Side-chain edits in a minibinder against an ArpU-like protein

The target is an ArpU-like protein, and the sequence used here may represent a single domain of it.

Target sequence: MRSVAVVTLFPEVDTEKTAKKVKQFLRGDFVRAIRLSGYDLNSLSSPKLSLAPAHGATGNVIERQIIRSLEAKTIVQAVHESIFRCTATSRQILIGIYIEEKPIFQVSRLVQYQHTQFDVMHKRALNEFADRFEYWQGILCVKDPEDLHVYRGNDNE

The site centres on a helical stretch of the target bearing Asp131, Arg132, Glu134, Tyr135, Gly138 and Ile139, a mixture of charged and nonpolar surface. Around it lie the helical residue Arg85 and the loop residues Phe10, Pro11, Cys141, Asp147 and Tyr151. The binder is a helical minibinder of 87 residues.

Starting binder sequence: GRRERLRELFREFMRRLREIARYMFEDGPEIPEALQEFLDEFFFVIYQILRYAYRRGNVEYIEKGYHALDRFAERLIRRVEEARRRQ

All structures and binding effects described here come from computation, and none has been measured. Each variant carries one edit and is compared with the template, meaning the best design up to that point.

Relative to the starting template, arginine in place of the binder's Tyr47 makes the predicted interaction weaker. Tyr47, on the second helix, lies against target Glu134 and Tyr135. Arginine could in principle pair with the glutamate, but a flexible, charged chain may be a poor substitute for the ring. The variant cannot be placed on the target with confidence, so this explanation is tentative.

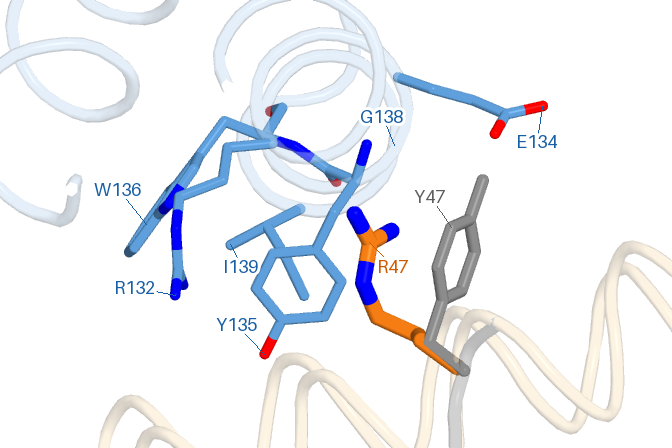
Arginine in place of Tyr47, with the variant laid onto the earlier pose near target Glu134 and Tyr135; in the close-ups the old side chain is gray, the new one orange and target residues blue. Each close-up shows one of several predicted models, with close polar atoms joined by dashes; the description keeps to bonds found in a majority of the models.

The next variant has threonine in place of the binder's Phe44, and its computed affinity worsens. Phe44, also on the second helix, rests against target Asp131, Arg132 and Tyr135. Threonine is probably too short and polar to cover that surface, although its pose is too uncertain to show this.

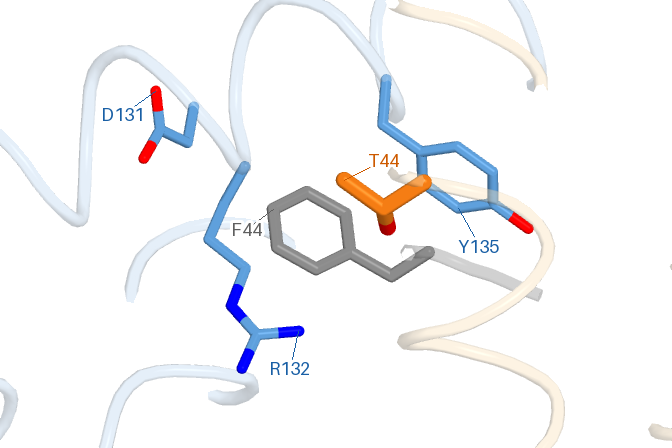
Threonine in place of Phe44, with target Asp131, Arg132 and Tyr135.

With leucine in place of the binder's Tyr52, predicted affinity is about the same. This second-helix tyrosine only grazes target Phe10, so there may be little to lose. The variant has no reliable pose, and the template stands.

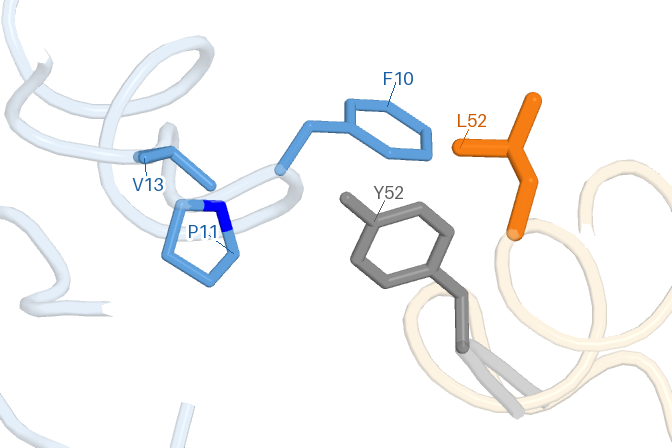
Leucine in place of Tyr52, with target Phe10, Pro11 and Val13.

Histidine in place of Tyr52 is likewise expected to leave the binder holding the target about as tightly. It makes no lasting target contact and is not retained. Together, these two variants suggest that the brush with Phe10 contributes little.

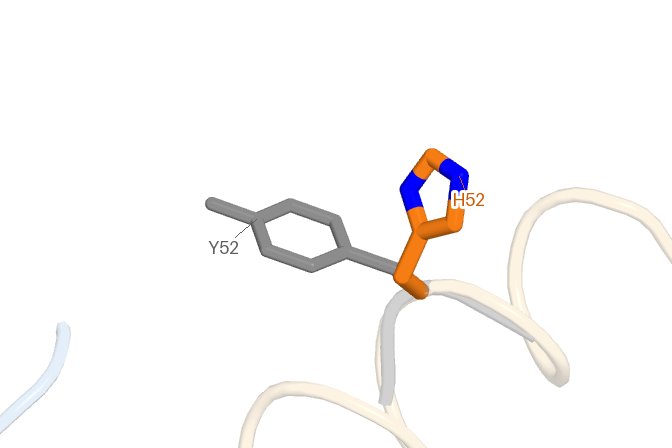
Histidine in place of Tyr52, with the old binder laid onto the new pose and no target residue near enough to draw.

According to the model, phenylalanine in place of the binder's Ile62 raises affinity greatly. Neither side chain at this third-helix position touches the target consistently, but binder Arg55 gains a hydrogen bond to target Tyr151. The larger residue may alter packing within the binder and so reposition the second helix, an indirect effect that the contacts cannot confirm. This variant becomes the template.

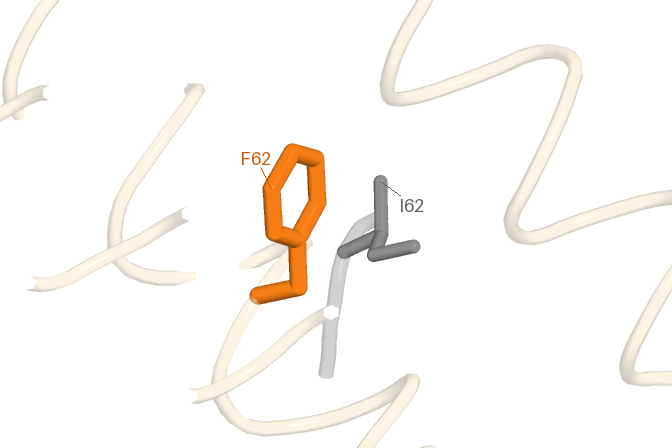
Phenylalanine in place of Ile62, with no target residue near enough to draw.

Against the new template, alanine in place of the binder's Arg18 weakens the modelled interaction. From the first helix, Arg18 hydrogen-bonds to the backbone of target Gly138 and lies along Ile139 and Cys141. Alanine keeps only the Ile139 contact. The pose moves, bringing binder Ala21 against Ile139 but breaking the bond from Arg55 to Tyr151. Arginine's reach and hydrogen-bond donors both appear useful, and it stays.

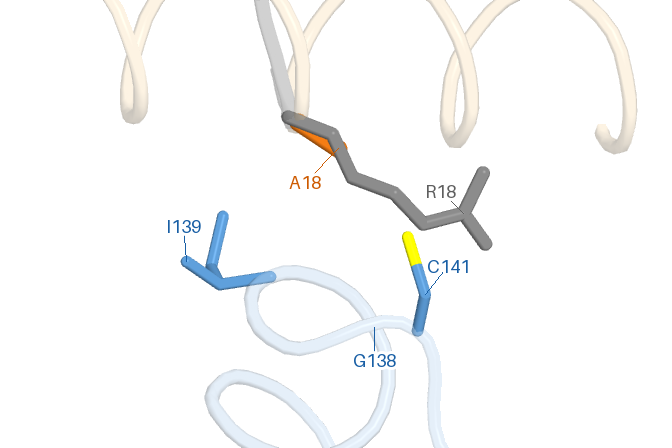
Alanine in place of Arg18, with the old binder laid onto the new pose beside target Gly138, Ile139 and Cys141.

Histidine in place of the binder's Phe25 is tried next, and computed affinity improves. Neither residue at this first-helix position has a steady contact with the target. The pose shifts, but the contacts do not explain the gain. His25 joins Phe62 in the template.

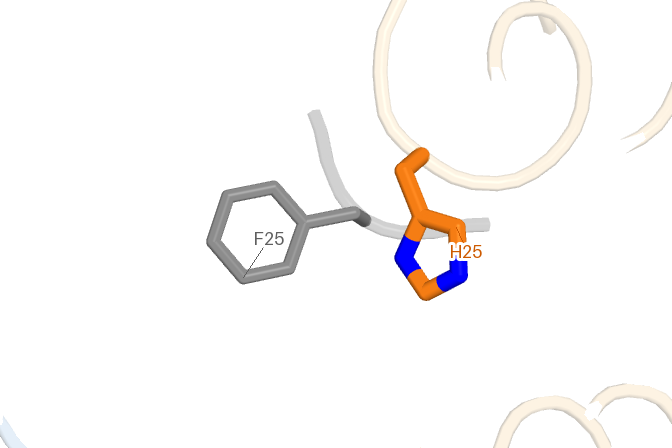
Histidine in place of Phe25, with no target residue near enough to draw.

With tyrosine in place of the binder's Phe43, predicted affinity is essentially unchanged. Both rings, projecting from the second helix, only skim target Tyr135, and the added hydroxyl finds no evident partner on the target. Phe43 is kept.

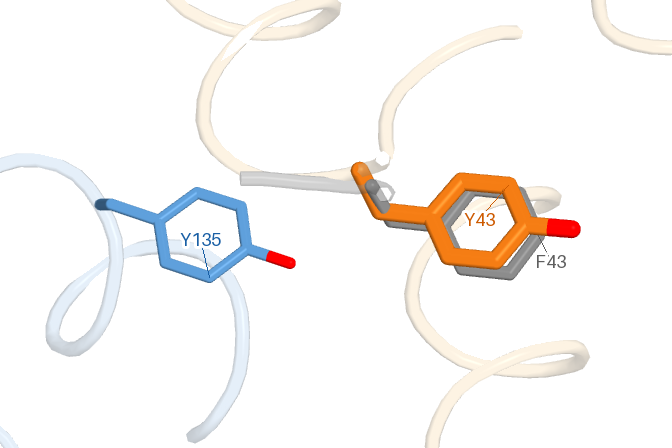
Tyrosine in place of Phe43, with target Tyr135.

Isoleucine in place of the binder's Leu17 is expected to leave the binder holding the target less tightly. Leu17, on the first helix, lightly touches target Tyr135 and Ile139, whereas isoleucine sits more firmly on Ile139 and loses Tyr135. Branching close to the backbone may fit this space or the helix less well, though the contacts alone do not settle the cause. The edit is dropped.

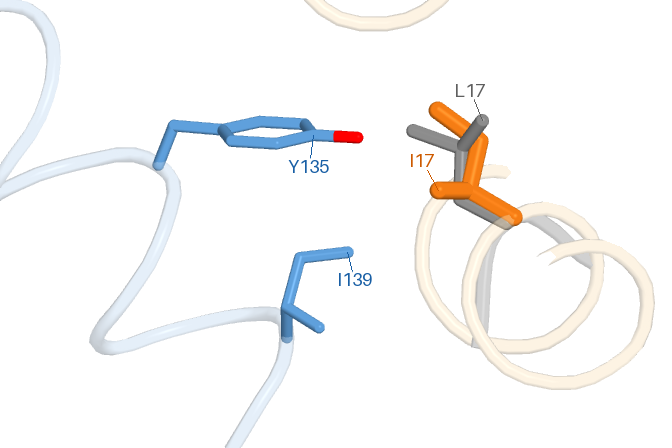
Isoleucine in place of Leu17, with target Tyr135 and Ile139.

In the model, glutamate in place of the binder's Phe44 lowers affinity sharply. The glutamate still meets target Arg132 and Tyr135, forming a salt bridge with the arginine and a hydrogen bond to Trp136, and binder Gln48 gains a hydrogen bond to the Asp131 backbone. However, position 44 no longer packs against Asp131, and binder Tyr47 loses its packing on Glu134. The new polar bonds apparently cannot repay the loss of the ring and the cost of stripping water from a charged group. Phe44 stays.

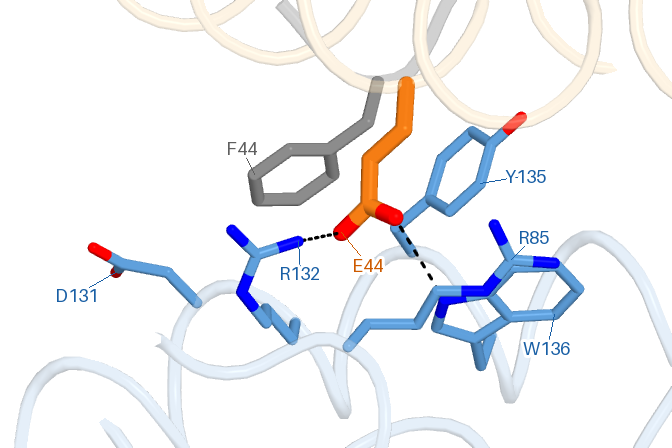
Glutamate in place of Phe44, with target Arg85, Asp131, Arg132, Tyr135 and Trp136.

Relative to the template, leucine in place of Phe44 makes the predicted interaction much weaker. Leucine reaches the same target residues, Asp131, Arg132 and Tyr135, yet the binder settles differently. Its His25 hydrogen-bonds to target Arg85, Ile49 meets Phe10 and Tyr52 meets Leu9, while Arg55 comes away from Tyr151. Taken with threonine and glutamate, this suggests that the position needs the broad, flat shape of phenylalanine, and that hydrophobicity alone is insufficient. The template is unchanged.

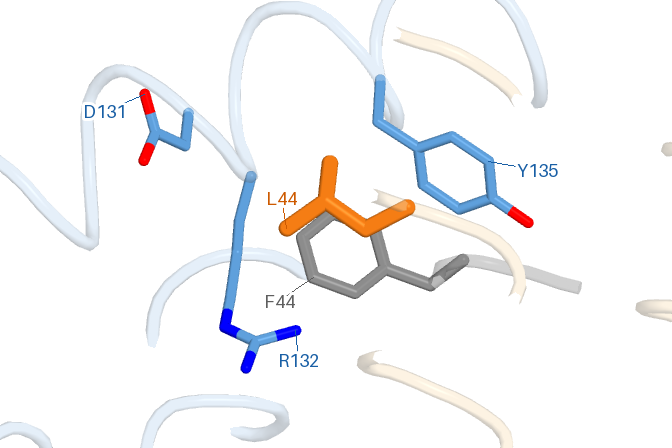
Leucine in place of Phe44, with target Asp131, Arg132 and Tyr135.

Another variant carries histidine in place of the binder's Tyr47, and computed affinity worsens. Histidine retains the packing against target Glu134 and Tyr135, so no lost partner accounts for the decline. Since arginine also fares worse, the larger ring of tyrosine, perhaps with its hydroxyl, seems the better match, and it is retained.

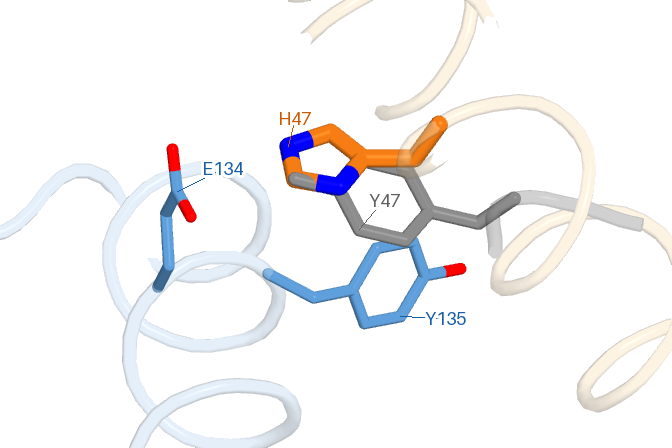
Histidine in place of Tyr47, with target Glu134 and Tyr135.

With glutamate in place of the binder's Arg18, predicted affinity is far lower. The hydrogen bond to the target's Gly138 backbone disappears, and only faint contact with Ile139 and Cys141 remains. Like alanine, glutamate cannot donate a side-chain hydrogen bond to a backbone carbonyl, and its negative charge may also be unwelcome there. The edit is discarded.

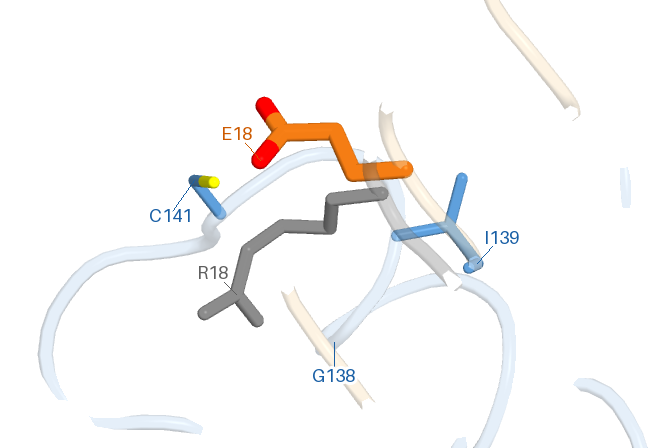
Glutamate in place of Arg18, with target Gly138, Ile139 and Cys141.

Alanine in place of the binder's Met14 is expected to leave the binder holding the target much less tightly. Met14 extends from the first helix onto target Gly138, where the absence of a side chain allows a close approach. Alanine makes no stable contact, and binder Arg18, one turn along, loses its hydrogen bond to the same glycine. Methionine thus seems both to cover this spot and to support its neighbour, and it remains in the template.

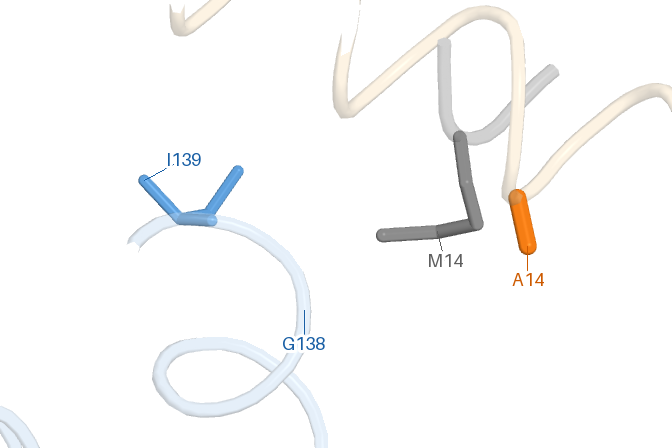
Alanine in place of Met14, with target Gly138 and Ile139.

According to the model, histidine in place of the binder's Arg51 has little effect on affinity. Arg51, on the second helix, packs against target Glu134 and forms a salt bridge with it. In a shifted pose, histidine keeps the packing and offers a hydrogen bond instead, which suggests that a polar partner suffices without a full positive charge. Arg51 is kept.

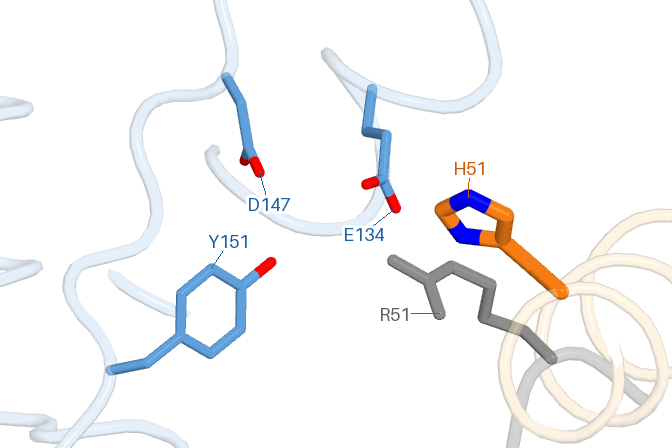
Histidine in place of Arg51, with target Glu134, Asp147 and Tyr151.

Compared with the template, threonine in place of the binder's Ala21 makes the predicted interaction stronger. Ala21, on the first helix, scarcely reaches target Ile139, whereas threonine packs against it. The slightly larger side chain plausibly fills a small gap beside this nonpolar residue. The edit is carried forward.

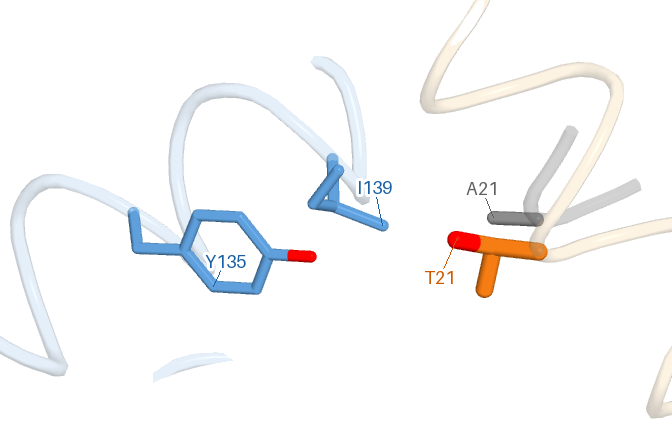
Threonine in place of Ala21, with target Tyr135 and Ile139.

This variant, combining Thr21, His25 and Phe62, is the best design overall. Its interface is modelled with confidence, and it is predicted to bind far better than the starting design.

Final binder sequence: GRRERLRELFREFMRRLREITRYMHEDGPEIPEALQEFLDEFFFVIYQILRYAYRRGNVEYFEKGYHALDRFAERLIRRVEEARRRQ

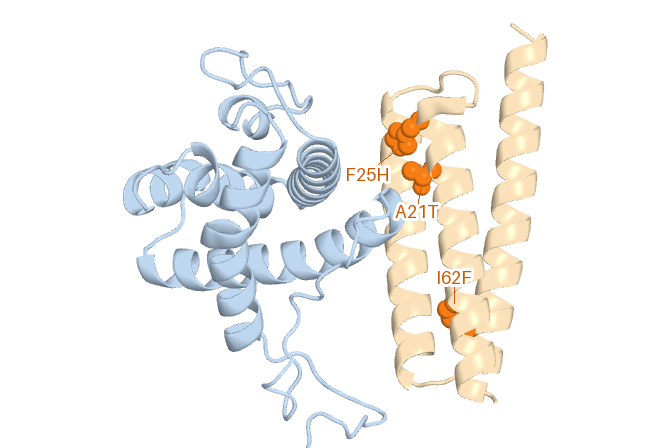
The whole final complex, with the target pale blue, the binder pale orange and the side chains that differ from the start as orange spheres.

For this target, the predictions favor a binder that meets the site with two helices. On the first, they favor a long nonpolar methionine at 14 over target Gly138, an arginine at 18 that bonds to the Gly138 backbone and lies along Ile139 and Cys141, and a threonine at 21 against Ile139. On the second, they favor large aromatic rings: Phe44 across target Asp131, Arg132 and Tyr135, and Tyr47, which in the final complex packs on Tyr135 and hydrogen-bonds to Glu134. Position 51 accepts arginine or histidine as a partner for Glu134. Binder Asp40 and Glu41 form salt bridges with target Arg85 and Arg132, and Arg55 rests on Tyr151, but these positions are untested. Outside the direct contacts, Phe62 and His25 are favored for reasons that remain uncertain, while the peripheral positions 43 and 52 tolerate the edits tried. The predictions argue against shortening Met14 or Arg18, placing an acid at 18 or 44, using isoleucine at 17, and exchanging the rings at 44 and 47 for smaller or charged side chains, even when new polar bonds appear.